Scientist: The target is the small ribosomal subunit protein bS6 from Nitrospirota, possibly just one domain of it, and the binder is a nanobody.

Target sequence: MNFYETAVILNPNSSENEMKSAIDKISSLITSNGGEILKIDNWGKRKLSYELNKQKYGLYIFFLFRSPAGTIRKIEDYFKVYDIVVKFLVIRLSKPQIATIPKNLFGDAPVNPDDINKVKEG

Starting nanobody: QVQLVETGGGLVQAGGSLRLSCATSGFTEVIYLAGWYRQAPGKERELVASIEGLVRINYADSVKGRFTISRDNAKNTISLEMNSLKPDDTAVYYCNIRPLDRPGESNWGQGTQVTVSS

Predicted structure:
Amino acid sequence: MNFYETAVILNPNSSENEMKSAIDKISSLITSNGGEILKIDNWGKRKLSYELNKQKYGLYIFFLFRSPAGTIRKIEDYFKVYDIVVKFLVIRLSKPQIATIPKNLFGDAPVNPDDINKVKEG
Amino acid sequence: QVQLVETGGGLVQAGGSLRLSCATSGFTEVIYLAGWYRQAPGKERELVASIEGLVRINYADSVKGRFTISRDNAKNTISLEMNSLKPDDTAVYYCNIRPLDRPGESNWGQGTQVTVSS
């Protein structure tokens, strides 16, 4: 099990329903391939560092999750063909970074790096 | 041109509170790594608190339980709430930010003085 943060940047003209549908699809892809979502956060419309597909803005959705390593390939392959996704970034967290995750995201289990891989049941 | 402006510093008695704020000008990109650093006279600049990614927060041991870092994603601002201040917290406080897709690009403010009297 590895821990990841993923920024998914959606078309800035996406409707609320399209955004919710994208979040649901990405979530299902993670969970159906052995992953567990710890947090999702919508950061809204933000200016891009550089123009992409003639867009100066994007809708930023962040996912914090854990999954087997093979799941990442499947997620990336999906992003490449999903029209609403303008850009994505996947960051694999290091052991020190995992230690800084708020423990309330794991329920009552401690957020000890040595214990993180042992917290599999809710 | 990106500019960072720290505010909220000043003189306060020990045990008091201050709230620092870091406002960005001309920066609307996503802030992935943000932190507050401090430098007392004759000392090295040290990390006080940082927020990385979605929810990953780190504090220096000397400020744990007393200081709280926060980020307002809508305003692209970073704050540091400082409680139970001690004379040893006296320093110039700087904010630092790094954008999501250019993490090597470090942006610093000019600093704000915090003075805690005994």

Numbering runs sequentially along each chain, with no antibody scheme. How does the starting design sit?

Colleague: Mostly against the target's strands. The structures and binding outcomes here are all computed, not measured. In CDR1, the binder's V30 rests on target W43, R46 and Y60, while its Y32 hydrogen bonds to target E5. CDR2 also meets E5 and extends to the target's helical Q97 and T100. CDR3 reaches target S49, Y60, K87 and L89, and the framework's R71, N73 and N76 lie along target W43 and R46.

Scientist: That design is our template until a variant outranks it. Binder E29, in CDR1, leans on the target's loop residue S49. Is the E29->S variant a weaker or stronger partner?

Colleague: Weaker, by the prediction. No reliable bound arrangement emerges, so there are no new contacts to read. Serine may be too short to rest against that loop.

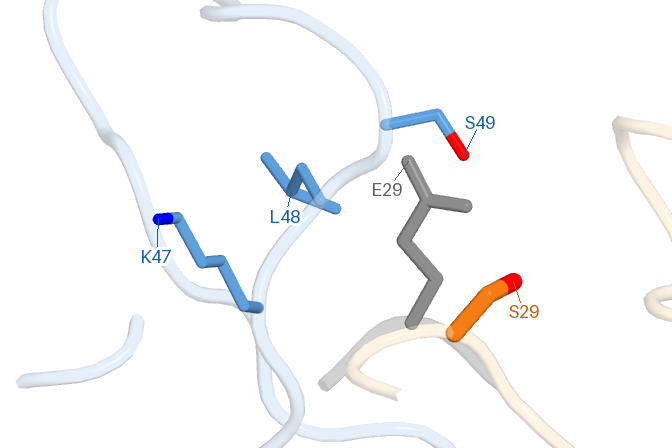
E29->S beside target K47, L48 and S49, with the old side chain gray, the new one orange and target residues blue. Only one of the repeated predictions is pictured each time, with dashes for its possible hydrogen bonds; the text goes by what most predictions agree on, which may be fewer bonds.

Scientist: Binder L54, in CDR2, packs against target K39, D41, W43 and F62, and its backbone hydrogen bonds to target E5. Is L54->T something I'd regret ordering?

Colleague: Probably; predicted binding gets worse, and the nanobody's placement becomes uncertain. Threonine branches right beside the backbone, which may fit awkwardly against these strands.

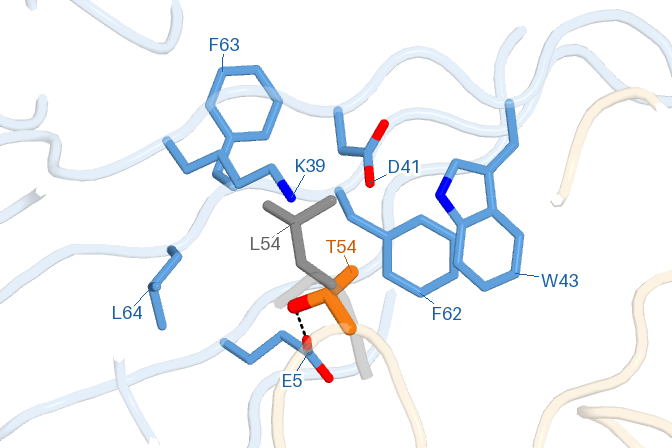
L54->T among target E5, K39, D41, W43 and F62.

Scientist: What is the expected outcome of L54->G, which removes that same packing side chain altogether?

Colleague: Probably about unchanged binding, so the template stays. Glycine only grazes target E5, D41 and W43. Binder R56 also loses target Q97, and binder R102 its hydrogen bond to target S49. The contacts don't explain this tolerance, but an ill-fitting side chain here may cost more than none.

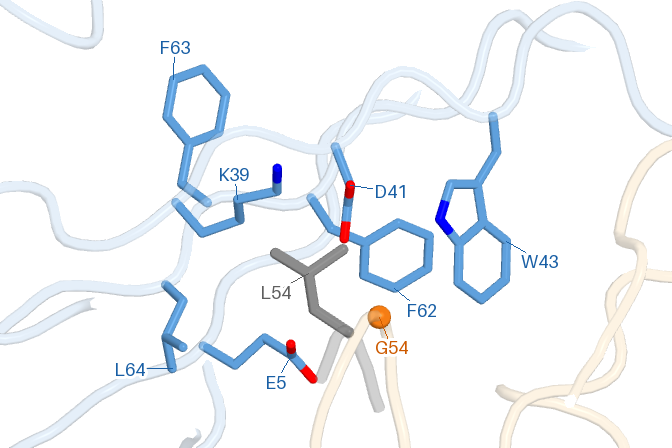
L54->G with target E5, K39, D41, W43 and F62.

Scientist: In CDR3, binder D101 hydrogen bonds to target S49 and forms a salt bridge with target K87. Does the D101->E variant still hold on as well?

Colleague: Yes, and it is predicted to hold even better, so it becomes the template. Glutamate keeps the salt bridge, packs against target S49 and hydrogen bonds to its backbone, and adds a hydrogen bond to target Y60. The extra methylene probably lets the same charge reach more partners.

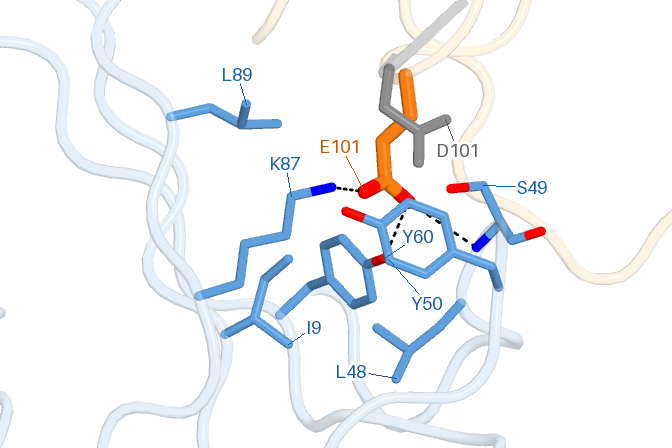
D101->E near target S49, Y60 and K87.

Scientist: In this template, binder V55 in CDR2 touches target K39, P102 and L105. Would V55->S likely compromise the hold?

Colleague: Unlikely; the modelled hold tightens, and S55 joins E101 in the template. Serine only brushes target K39, T100 and P102, but the neighbouring binder L54 gains packing against target E5, F63 and L64. A smaller residue may let CDR2 settle closer to the strands.

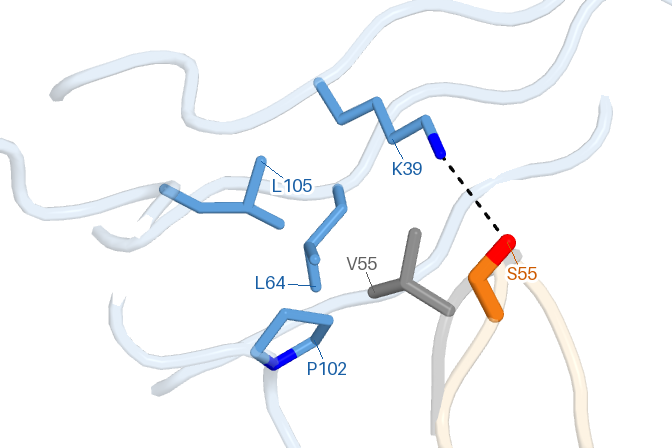
V55->S beside target K39, L64, P102 and L105.

Scientist: Binder E29 still leans on target S49. Gain, loss or no change from E29->S in this new background?

Colleague: A large predicted loss. Serine hardly reaches target S49. Although binder S55 picks up target P102, binder E101 loses both its packing on S49 and its salt bridge to target K87. That suggests E29 helps keep this edge of the interface seated for CDR3.

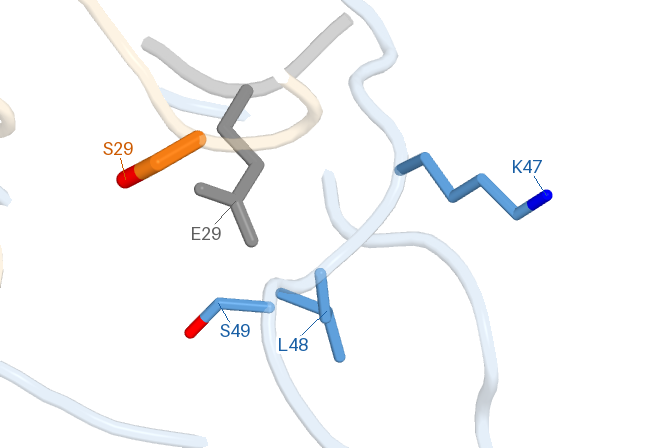
E29->S next to target K47, L48 and S49.

Scientist: Binder R56, in CDR2, forms a salt bridge with target E5 and packs along E5, L93, T100 and I101. Is the R56->I variant a weaker or stronger partner?

Colleague: Much weaker, the prediction says, with no dependable docking. Isoleucine might suit the hydrophobic neighbours, but it probably lacks the reach and cannot pair with the target's glutamate.

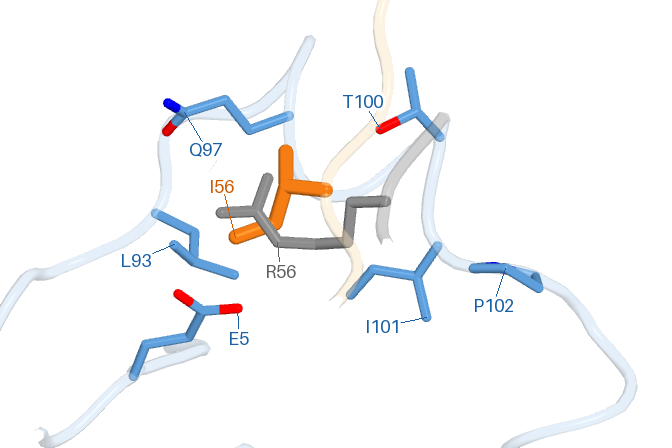
R56->I among target E5, L93, T100 and I101.

Scientist: Take L54->I together with E101->V. Binder L54 now lies against target E5, K39, D41, W43 and F62 through L64, while binder E101 engages target S49, Y60 and K87. Would I regret ordering that pair?

Colleague: Probably; binding is predicted to worsen. Isoleucine keeps leucine's contacts except target W43. Valine gives up the glutamate's hydrogen bonds and salt bridge and just rests on target Y50. Elsewhere, binder Y32 gains packing on target E5, while binder E29, V30 and R56 each lose a contact. The missing polar network is a plausible cause, though the two mutations can't be separated.

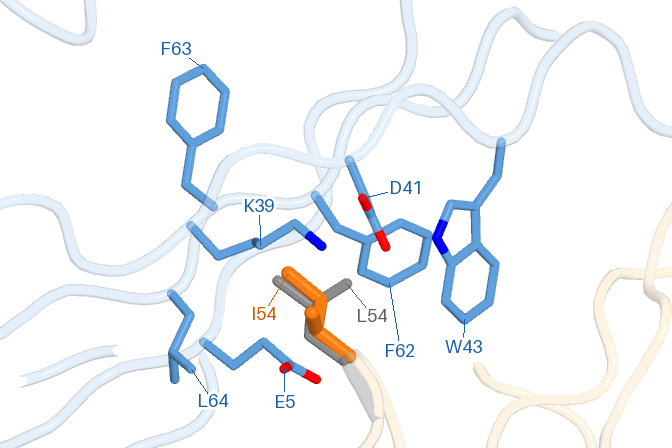
L54->I against target E5, K39, D41, W43 and F62.

Scientist: What is the expected outcome of R56->N, replacing the arginine that pairs with target E5 and lies along L93, T100 and I101?

Colleague: Probably greatly diminished binding, and no convincing complex is modelled. Asparagine can donate hydrogen bonds, but it is neutral and likely too short to span those partners.

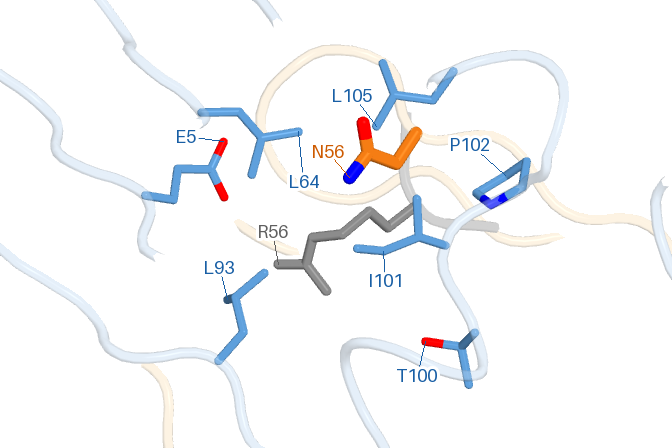
R56->N with target E5, L93, T100 and I101.

Scientist: With a tyrosine replacing that arginine and its salt bridge, does the R56->Y variant hold on as well as the template?

Colleague: No, it is expected to hold far less well, and its position on the target is unresolved. Tyrosine has size, but a rigid, neutral ring probably can't copy a flexible chain with a charged tip.

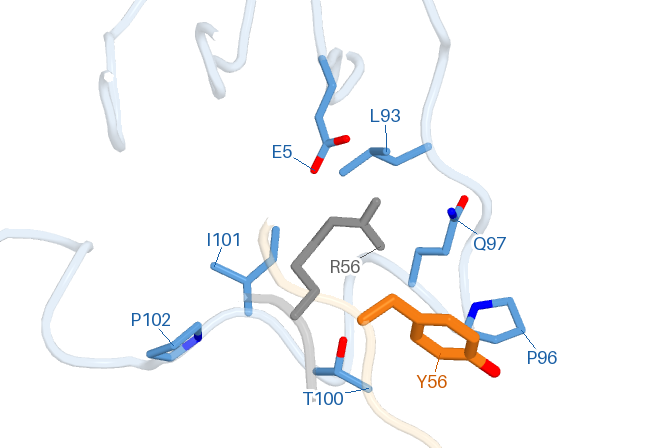
R56->Y near target E5, L93, Q97, T100 and I101.

Scientist: Binder Y32 hydrogen bonds to target E5 and packs against F62 and I91, while binder S55 skims target K39, T100 and P102. Would Y32->F with S55->T likely compromise the hold?

Colleague: Yes, severely in the prediction, which gives no trustworthy arrangement. Phenylalanine lacks the hydroxyl that can bond to target E5, and threonine restores a branched shape like the earlier valine's. Either or both could be responsible.

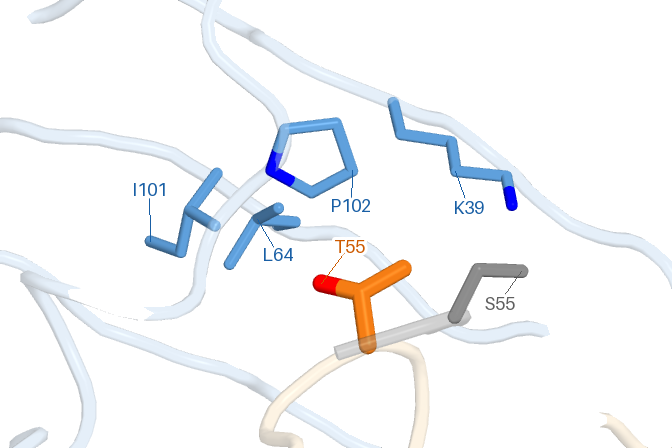
S55->T beside target K39, L64, I101 and P102.

Scientist: Gain, loss or no change from L54->Y, where the binder's leucine nestles among target K39, D41, W43 and F62 through L64?

Colleague: A large computed loss, with no clear way of docking. The ring may be too bulky for a spot where the binder's backbone comes close enough to bond to target E5.

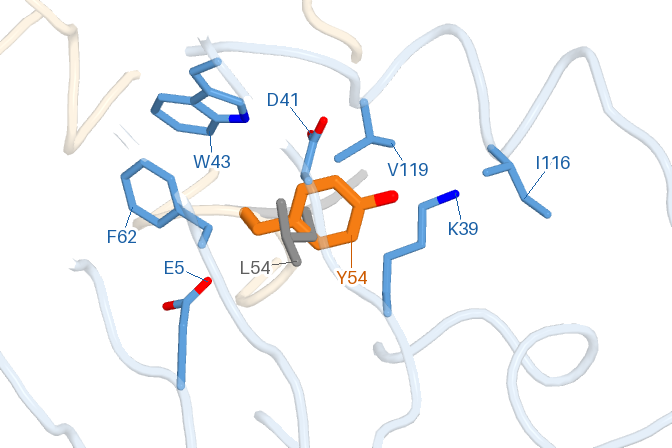
L54->Y with target E5, K39, D41, W43 and F62.

Scientist: Now combine L33->Y with L54->M. Binder L33, in CDR1, has no consistent target contact, and L54 has the strand contacts we just covered. Is this variant a weaker or stronger partner?

Colleague: Stronger, as modelled, and both mutations enter the template. Y33 makes no consistent contact either. Methionine keeps the backbone bond to target E5 and most of the packing, trading target W43 for I40, and binder R56 gains a hydrogen bond to target T100. A flexible, unbranched chain may fit the strands well, but an indirect contribution from Y33 can't be excluded.

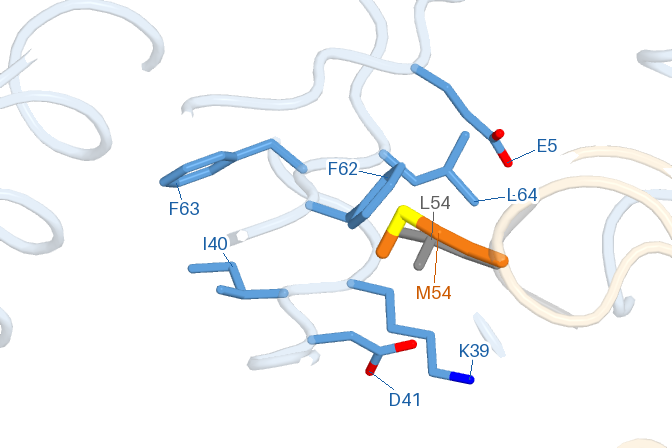
L54->M among target E5, K39, I40, D41, F62, F63 and L64.

Scientist: So binder R56 now bonds to target T100 as well as E5, and still packs on L93 and I101. Is R56->K something I'd regret ordering?

Colleague: Probably; predicted binding gets far worse. Lysine keeps the salt bridge and touches target L93 and Q97, but loses T100 and I101. The interface also shifts: binder T28 and E29 gain contacts with target K47, binder I57's backbone bonds to target T100, and binder N76 lets go of target R46. Charge alone seems insufficient; arginine's length and broad guanidinium group probably serve several partners at once.

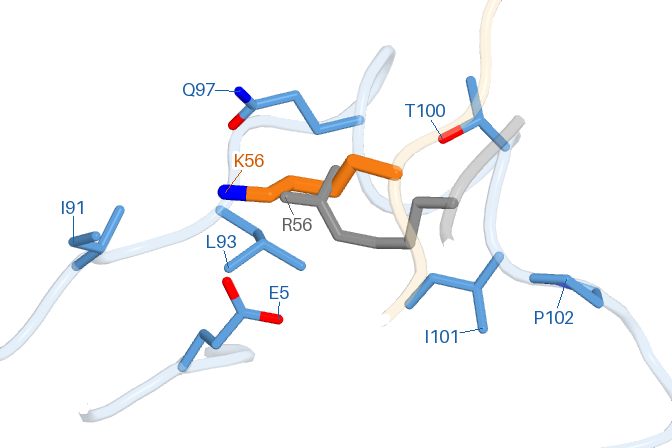
R56->K near target E5, L93, Q97, T100 and I101.

Scientist: What is the expected outcome of Y32->W with E101->Y? Binder Y32 still contacts target E5, F62 and I91, and binder E101 still engages target S49, Y60 and K87.

Colleague: Probably much diminished binding. Tryptophan packs against target W43, F62 and I91 without bonding to E5. Tyrosine lies against target S49 and K87 without the glutamate's polar bonds. Binder T28, E29 and S55 gain contacts, but E29 leaves target S49, and the binder's E52 and R56 lose hydrogen bonds to target Q97 and T100. Aromatic packing seems a poor substitute for the polar links, though neither mutation can be blamed alone.

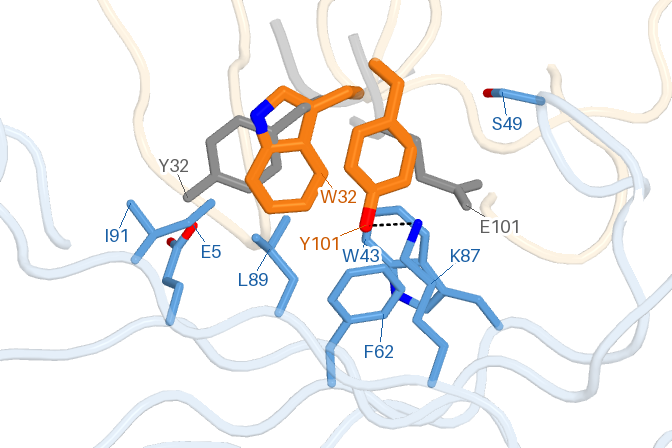
E101->Y and Y32->W with target E5, W43, S49, F62, K87 and I91.

Scientist: Binder I31, in CDR1, only grazes target W43, and binder R102, in CDR3, has no lasting contact in this template. With I31->G and R102->Y, does the variant hold on as well?

Colleague: No, it is predicted to hold far less well, with no credible bound structure. The contacts don't explain it. Glycine might loosen CDR1, or tyrosine might reshape CDR3.

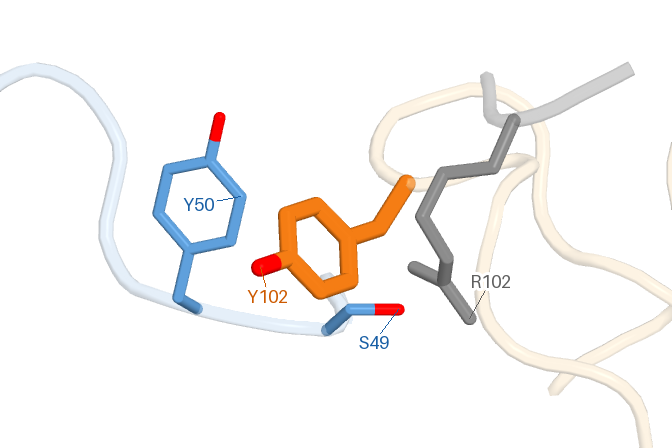
R102->Y near target S49 and Y50.

Scientist: Which design comes out best overall?

Colleague: The one carrying L33->Y, L54->M, V55->S and D101->E. Its predicted binding is far better than the starting design's, and its interface is modelled with confidence.

Final nanobody: QVQLVETGGGLVQAGGSLRLSCATSGFTEVIYYAGWYRQAPGKERELVASIEGMSRINYADSVKGRFTISRDNAKNTISLEMNSLKPDDTAVYYCNIRPLERPGESNWGQGTQVTVSS

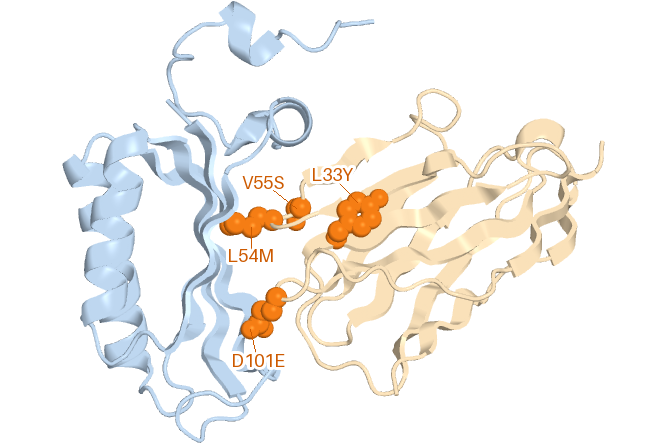
The whole final complex, with the target pale blue, the binder pale orange and side chains that differ from the start as orange spheres.

Scientist: What does this target want from a binder?

Colleague: The predictions favor arginine at binder position 56, bridging target E5 and the stretch around T100; even lysine falls well short. They favor glutamate at binder 101, linking target S49, Y60 and K87, and a retained glutamate at binder 29, against target S49. Binder Y32 also bonds to target E5 and looks worth keeping, although it was only changed in pairs. Binder V30 and L100 supply hydrophobic packing on the strands, but neither was varied.

In CDR2, the predictions favor a small serine at 55 and leucine or methionine at 54, with methionine seen only alongside Y33. Glycine at 54 is tolerated, whereas threonine and tyrosine are disfavored, and possibly isoleucine. They also argue against trading the binder's polar links for hydrophobic bulk, or assuming that residues with little contact, such as its I31 and R102, are free to change.